Nanobody mutations against a response regulatory domain

The nanobody covers a mostly helical surface on its target, a response regulatory domain-containing protein. Two helices and the nearby loops present a mix of hydrophobic, polar and charged side chains. All structures and effects on binding described here are computed, not measured.

Target sequence: MSSSIEHKTKRLLVVDDEYFNFEMLKAALASKFDVSYADSGQSCLASAIASPPDIILLDVCMPGLDGYDTCRMLKHTPETKNIPVVMVSGLESPSEKQAGFDAGCNAYVVKPFSVGALLEEINTVF

Starting nanobody (VHH): EVQLVESGGGVVQPGGSLRLSCAASGFTFSNYNMYWYRQAAGIERELIASIFDNGEAVYVDSVKGRFTISRDNSENTMYLQMNSLRAEDTGLYYCAALSAPGGPYPSPFPLYWGQGTLVTVSS

The predicted pose of the binder on its target:
Amino acid sequence: MSSSIEHKTKRLLVVDDEYFNFEMLKAALASKFDVSYADSGQSCLASAIASPPDIILLDVCMPGLDGYDTCRMLKHTPETKNIPVVMVSGLESPSEKQAGFDAGCNAYVVKPFSVGALLEEINTVF
Amino acid sequence: EVQLVESGGGVVQPGGSLRLSCAASGFTFSNYNMYWYRQAAGIERELIASIFDNGEAVYVDSVKGRFTISRDNSENTMYLQMNSLRAEDTGLYYCAALSAPGGPYPSPFPLYWGQGTLVTVSS
Repeated sequence: MSSSIEHKTKRLLVVDDEYFNFEMLKAALASKFDVSYADSGQSCLASAIASPPDIILLDVCMPGLDGYDTCRMLKHTPETKNIPVVMVSGLESPSEKQAGFDAGCNAYVVKPFSVGALLEEINTVF
Repeated sequence: EVQLVESGGGVVQPGGSLRLSCAASGFTFSNYNMYWYRQAAGIERELIASIFDNGEAVYVDSVKGRFTISRDNSENTMYLQMNSLRAEDTGLYYCAALSAPGGPYPSPFPLYWGQGTLVTVSS
């Protein structure tokens, strides 16, 4: 059944300005990850510095500080620069995807997606 | 001892301009990412602009095209040029510092903050 050594559950931070999107992702991912939430790019940076997650799921289209700029800030901050960032976006053109990778994201998932497709992309960054 | 001292705040008409300065001491300025935050009465501090050690800058939507962040590493000073000021830009402006990736010191934890300089845009 369980071994005498328990595996540590990886921590995943969802960054999205809409709480409903977080709840949907938590429901899909909580069996595999310890899921936490930040509702903005600013709160993402603060949370990730204070309690570094193992991976960040980052929405691109957010008011104020968007996902591209949030990712740039994460990758320029010593505490967070090595945390994998998976962008999640309805923006699907090659140039919009390239902007994500230029900002430093490690993977880019286009909405709408299945849970299986999302998990596959998450696994590519580990 | 790390110190960040903001200056340049004041009273200005809507549409006017101000230039804020942040004088830094107690650390190797060129190794640090620098930030401007503002706080309106009754509201949490909000990030408005940042400038990385390499000079690349990031702005929030509300200030893009109106504000310009810059740094002079020889003077250990960061600046915020604020143009086309609006009543909603009124607030206390803080500079903040966080170590850049790969700096010679362990990253400071948490951010260092100045005391703030007041900007009032009268309408």

Numbering is sequential along each chain, with no antibody scheme. Every mutation is in the binder and is made on the template, the best design so far.

F52N makes the starting nanobody less likely to bind, by the model. Phe52 in CDR2 lies against the target's Arg72, Met73 and His76, while the asparagine variant cannot be placed reliably. A small polar amide probably cannot replace the ring's broad contact.

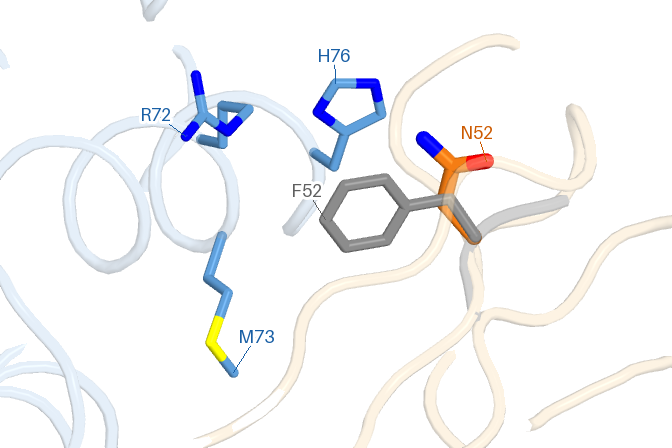
F52N laid onto the template's pose, with the old side chain in gray, the new one in orange and target Arg72, Met73 and His76 in blue. Only one of the repeated predictions is pictured each time, with dashes for its possible hydrogen bonds; the discussion ignores those that don't recur across predictions.

S50F also lowers the predicted chance of binding. Ser50 in CDR2 only grazes target Met73, and with phenylalanine no convincing complex emerges. Methionine often pairs well with aromatic rings, but there may be too little room here.

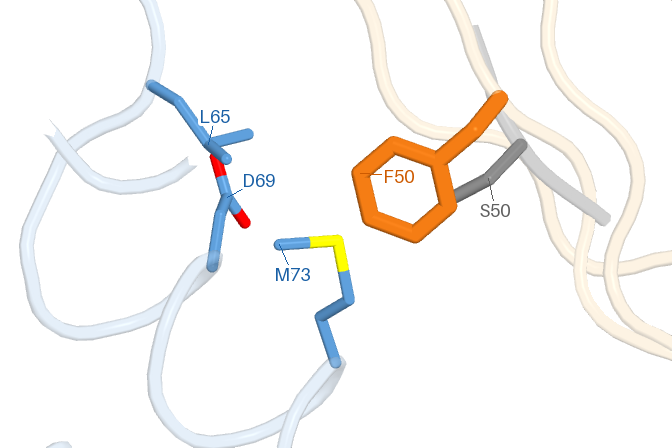
S50F with target Leu65, Asp69 and Met73.

With E56D, the model rates binding as less likely. Glu56 in CDR2 just reaches target His76, and the variant's placement is uncertain. Aspartate keeps the charge but is one carbon shorter, so reach may matter, though so faint a contact explains little.

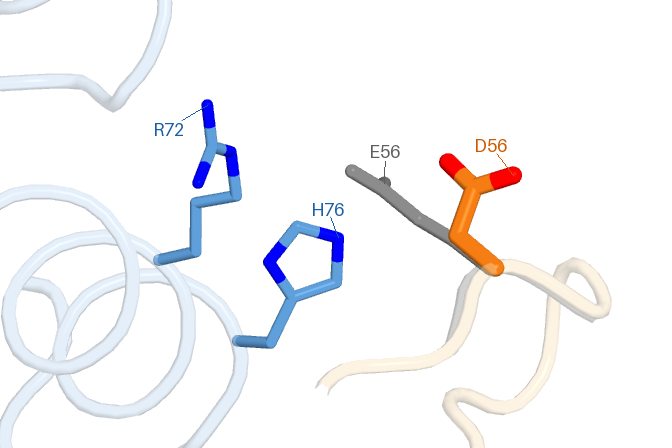
E56D with target Arg72 and His76.

N54D and Y105P together give a design predicted to be more likely to bind, and it becomes the template. In CDR2, Asn54 merely brushes target His76, whereas Asp54 hydrogen-bonds to it. The binder's Glu56 also gains a salt bridge to target Arg72. Position 105 in CDR3 has no lasting contact as either residue. A carboxylate is a good partner for histidine, but neither mutation is tested alone, so the credit belongs to the pair.

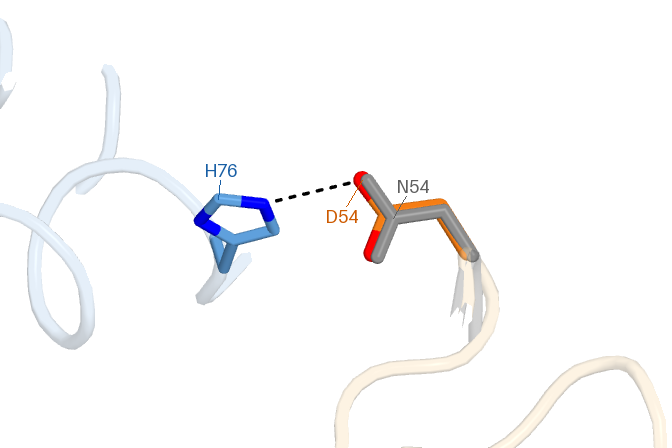
N54D with target His76.

F52Y leaves the nanobody much less likely to bind, according to the model. Phenylalanine's fit against target Arg72, Met73 and His76 gives way to an uncertain pose. Tyrosine adds only a hydroxyl, which suggests the ring's tip has no spare room or no hydrogen-bonding partner.

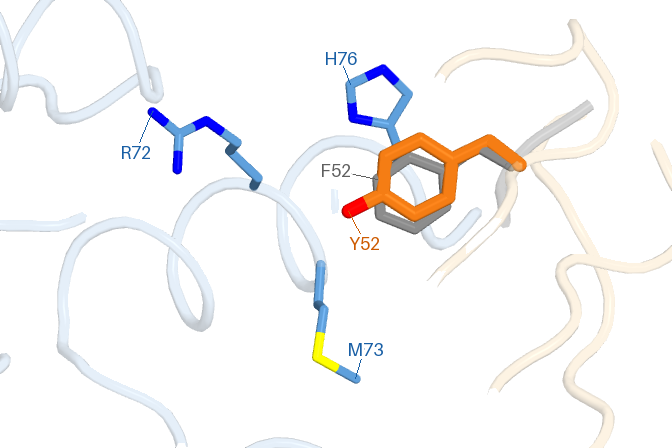
F52Y with target Arg72, Met73 and His76.

G102P raises the modelled likelihood of binding and is carried forward. Neither residue at this CDR3 position holds a contact with the target, but the binder's Leu98 now rests on target Ile49. Replacing flexible glycine with proline may steady a useful loop shape.

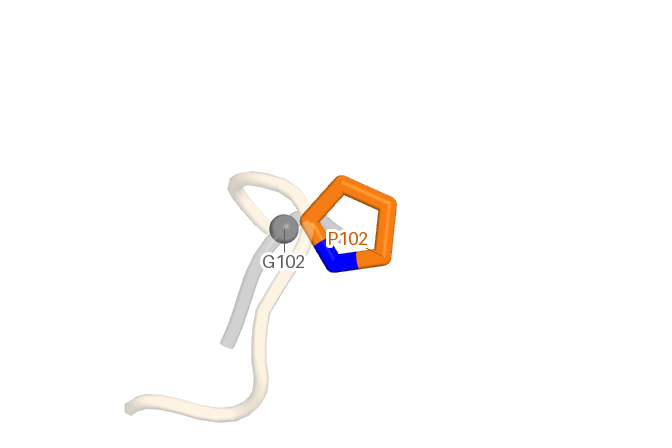
G102P, with no target residue near enough to draw.

The F109V design is less likely to bind, by the model. Phe109 in CDR3 covers a hydrophobic patch formed by target Leu45, Ala46 and Ile49, and valine keeps no consistent contact. It is hydrophobic too, but probably too short to reach.

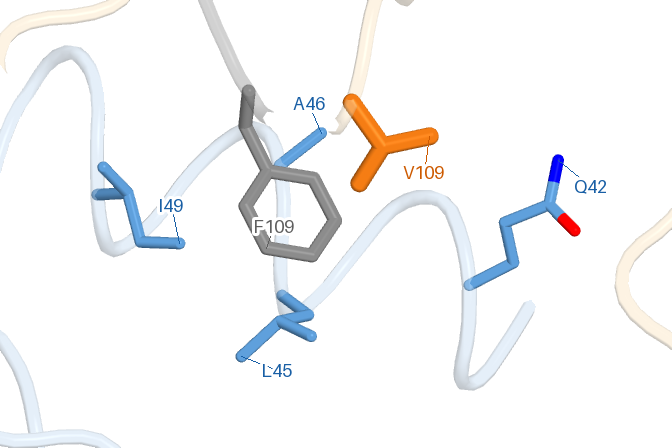
F109V with target Gln42, Leu45, Ala46 and Ile49.

After P108E, the model finds binding more likely, and the mutation joins the template. Position 108 in CDR3 has no persistent target contact before or after, but the binder's Pro106 now sits against target Ile49. The effect looks indirect, perhaps because removing a proline lets the loop settle differently.

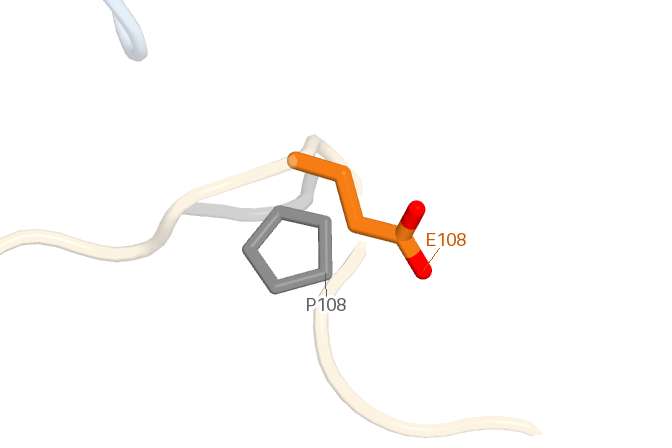
P108E, with no target residue close enough to show.

Combining Y35W and F52W sharply reduces the predicted chance of binding. Tyr35 in CDR1 and Phe52 both lean on target Met73, with Phe52 also meeting target Arg72 and His76. The double mutant has no reliable pose. Two tryptophans may overcrowd this area, though their effects cannot be separated.

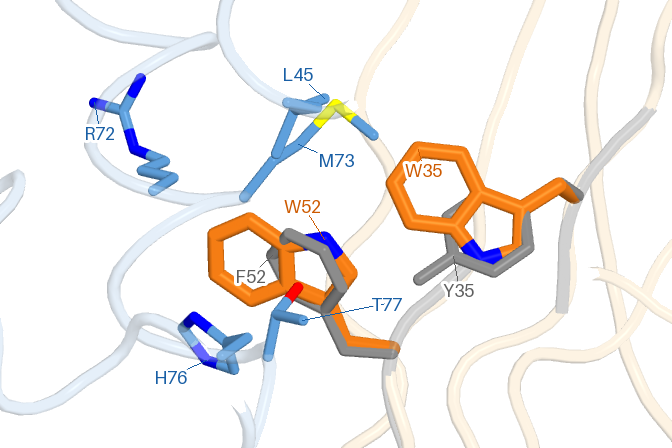
Y35W and F52W laid onto the template's pose, with target Leu45, Arg72, Met73, His76 and Thr77.

N33D with P106S comes out much less likely to bind in the model. Asn33 in CDR1 hydrogen-bonds to the backbone of target His76, and Asp33 still bonds to that residue, but no longer through its backbone. Ser106 loses the proline's contact with target Ile49, and the binder's Val58 comes off target Arg72. Losing the amide's hydrogen-bond donor, the proline's nonpolar ring or both could be responsible.

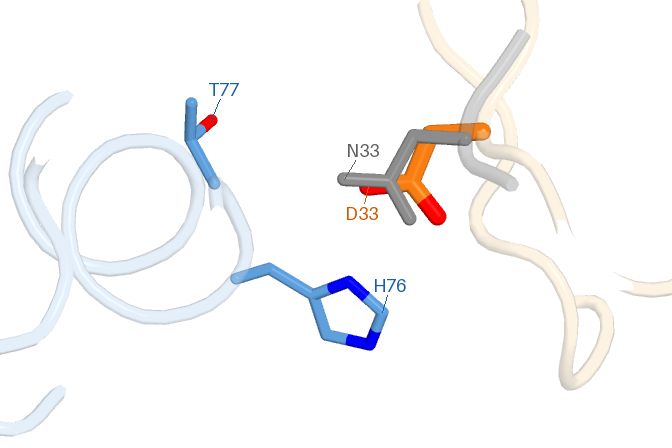
N33D with target His76 and Thr77.

For F52Y plus S99K, binding is predicted to be far less likely. The template has Phe52 on its three target partners and Ser99 of CDR3 lightly touching target Glu79, while the variant cannot be positioned with confidence. Lysine could in principle pair with that glutamate, but it does not rescue F52Y, which is already costly alone.

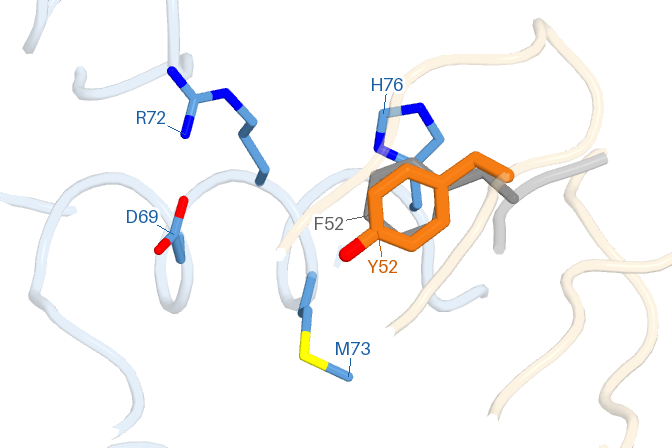
F52Y with target Asp69, Arg72, Met73 and His76.

F52D makes binding much less likely, by the model. No dependable complex replaces the ring's contacts with target Arg72, Met73 and His76. An acid might suit the arginine or histidine, but it probably covers the methionine poorly and is costly to bury.

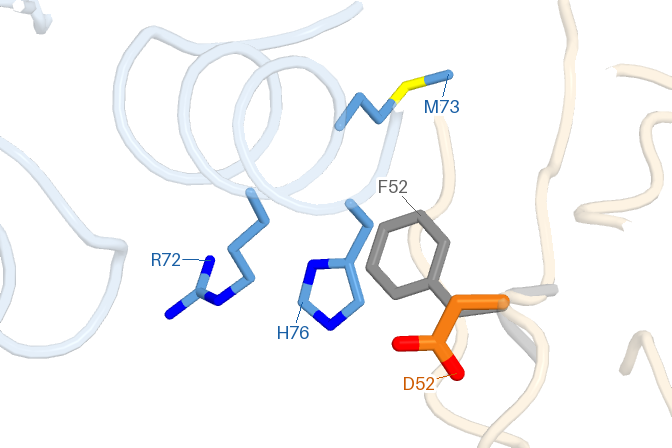
F52D laid onto the template's pose, with target Arg72, Met73 and His76.

With F52L, the computed chance of binding again falls steeply. Leucine yields no trustworthy pose, whereas phenylalanine spans target Arg72, Met73 and His76. Hydrophobicity alone seems insufficient, and the ring's flat shape probably matters.

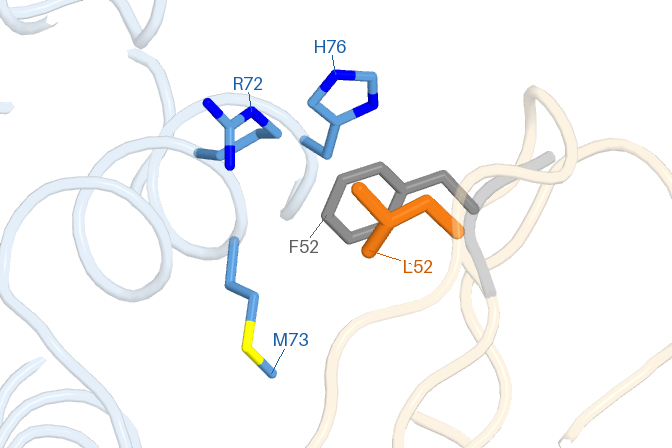
F52L with target Arg72, Met73 and His76.

A design carrying E56R and F109V is far less likely to bind, the model says. Its placement is unresolved. Arginine puts a positive charge where Glu56 pairs with target Arg72, and valine removes the ring covering target Leu45, Ala46 and Ile49. Repulsion is plausible, but F109V is unfavorable alone, so the share due to E56R is unknown.

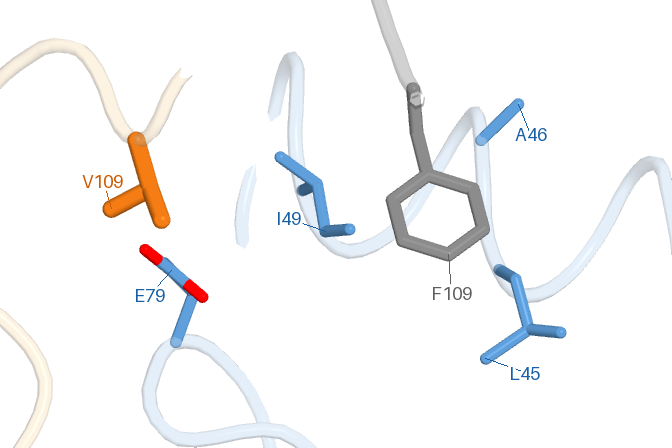
F109V laid onto the template's pose, with target Leu45, Ala46, Ile49 and Glu79.

F109D lowers the modelled likelihood of binding. Aspartate keeps none of the ring's contacts with target Leu45, Ala46 and Ile49, as expected for a short, charged side chain facing a nonpolar patch. The binder's Pro110 replaces Pro106 on target Ile49, suggesting that CDR3 shifts.

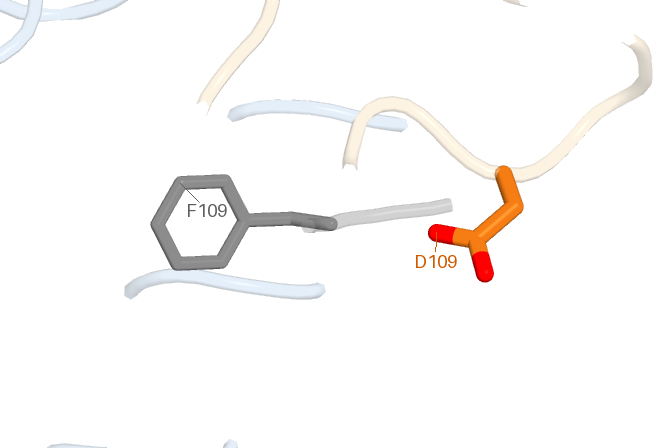
F109D with the template laid onto the new pose and no target residue near enough to draw.

F109V alone, now on the template containing Glu108, is predicted to be much less likely to bind. Valine again fails to hold the hydrophobic patch, and the binder's Pro106 also leaves target Ile49. That extra loss may explain why the penalty is larger than before.

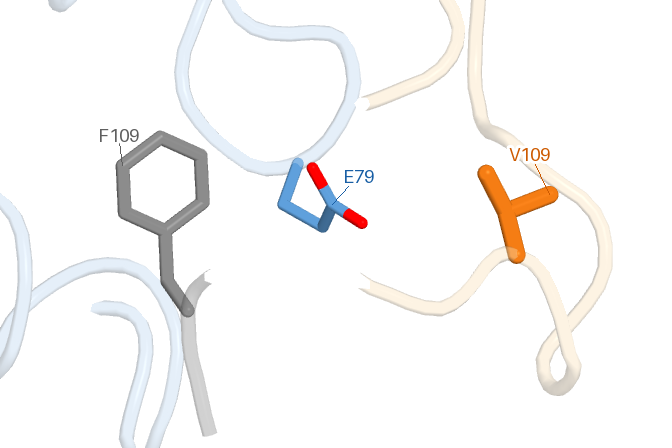
F109V with the template laid onto the new pose, showing target Glu79.

V58I leaves the nanobody about as likely to bind, by the model, and the template keeps valine. Both residues at this CDR2 position touch target Asp69, Arg72 and Met73, so one extra carbon appears to fit. The binder's Pro106 loses its contact with target Ile49 at no evident cost, which cautions against giving that contact much weight.

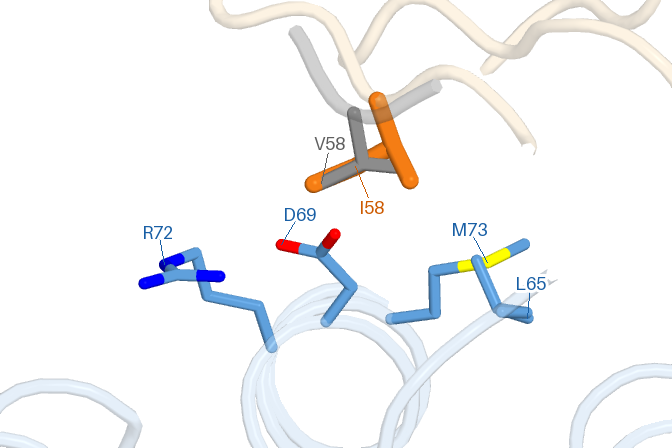
V58I with target Leu65, Asp69, Arg72 and Met73.

Pairing V58F with P104I makes predicted binding far less likely. Val58 nestles against target Asp69, Arg72 and Met73, Pro104 in CDR3 has no regular contact, and the variant has no credible pose. The ring may be too bulky, or losing the proline may reshape the loop.

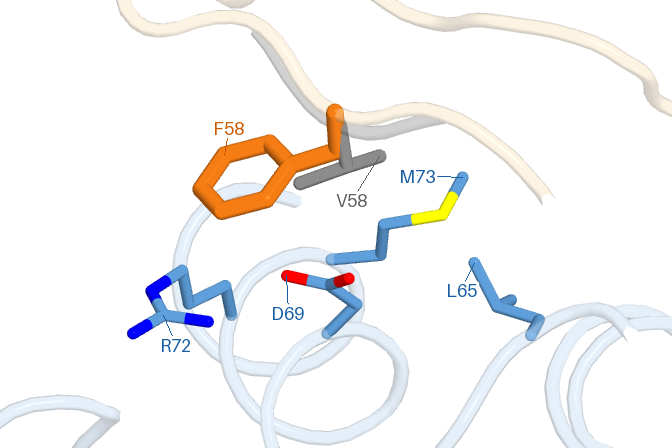
V58F laid onto the template's pose, with target Leu65, Asp69, Arg72 and Met73.

The best design carries N54D, G102P, Y105P and P108E. By the model it is much more likely to bind than the starting nanobody, and its interface is predicted with moderate confidence.

Final sequence: EVQLVESGGGVVQPGGSLRLSCAASGFTFSNYNMYWYRQAAGIERELIASIFDDGEAVYVDSVKGRFTISRDNSENTMYLQMNSLRAEDTGLYYCAALSAPPGPPPSEFPLYWGQGTLVTVSS

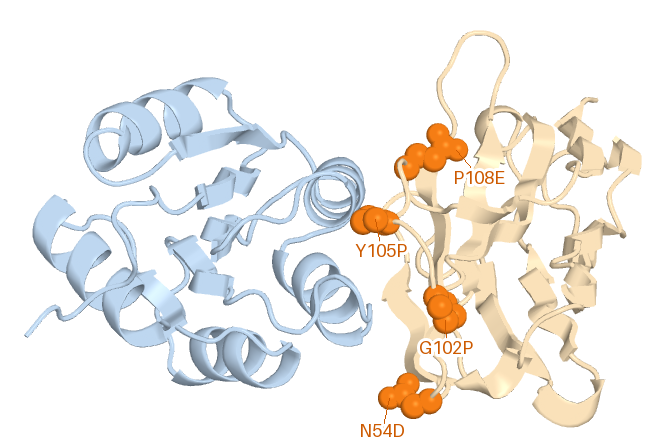
The whole final complex, with the target in pale blue, the binder in pale orange and side chains that differ from the start as orange spheres.

Against this target, the predictions favor two binder phenylalanines: Phe52 across target Arg72, Met73 and His76, and Phe109 on target Leu45, Ala46 and Ile49. Around the first, they favor a small residue at binder position 50, valine or isoleucine at 58, and acidic side chains, with Asp54 meeting target His76 and Glu56 reaching target Arg72. In CDR1, Asn33 bonds to the backbone of target His76 and Tyr35 rests on target Met73. The framework contributes too, though no mutation tests it: the binder's Arg45 and Leu47 meet target Gln42, its Val60 and Asp61 meet target Gly64, and its Lys64 pairs with target Asp69.

In CDR3, the predictions favor Pro102 and Glu108, probably for loop shape, while Pro105 is supported only together with Asp54. They disfavor every tested replacement of either phenylalanine, even tyrosine at 52, as well as shortening Glu56. Designs that reverse that residue's charge, add larger rings around target Met73 or combine N33D with P106S are also predicted to be less likely to bind, although paired mutations leave the individual causes open.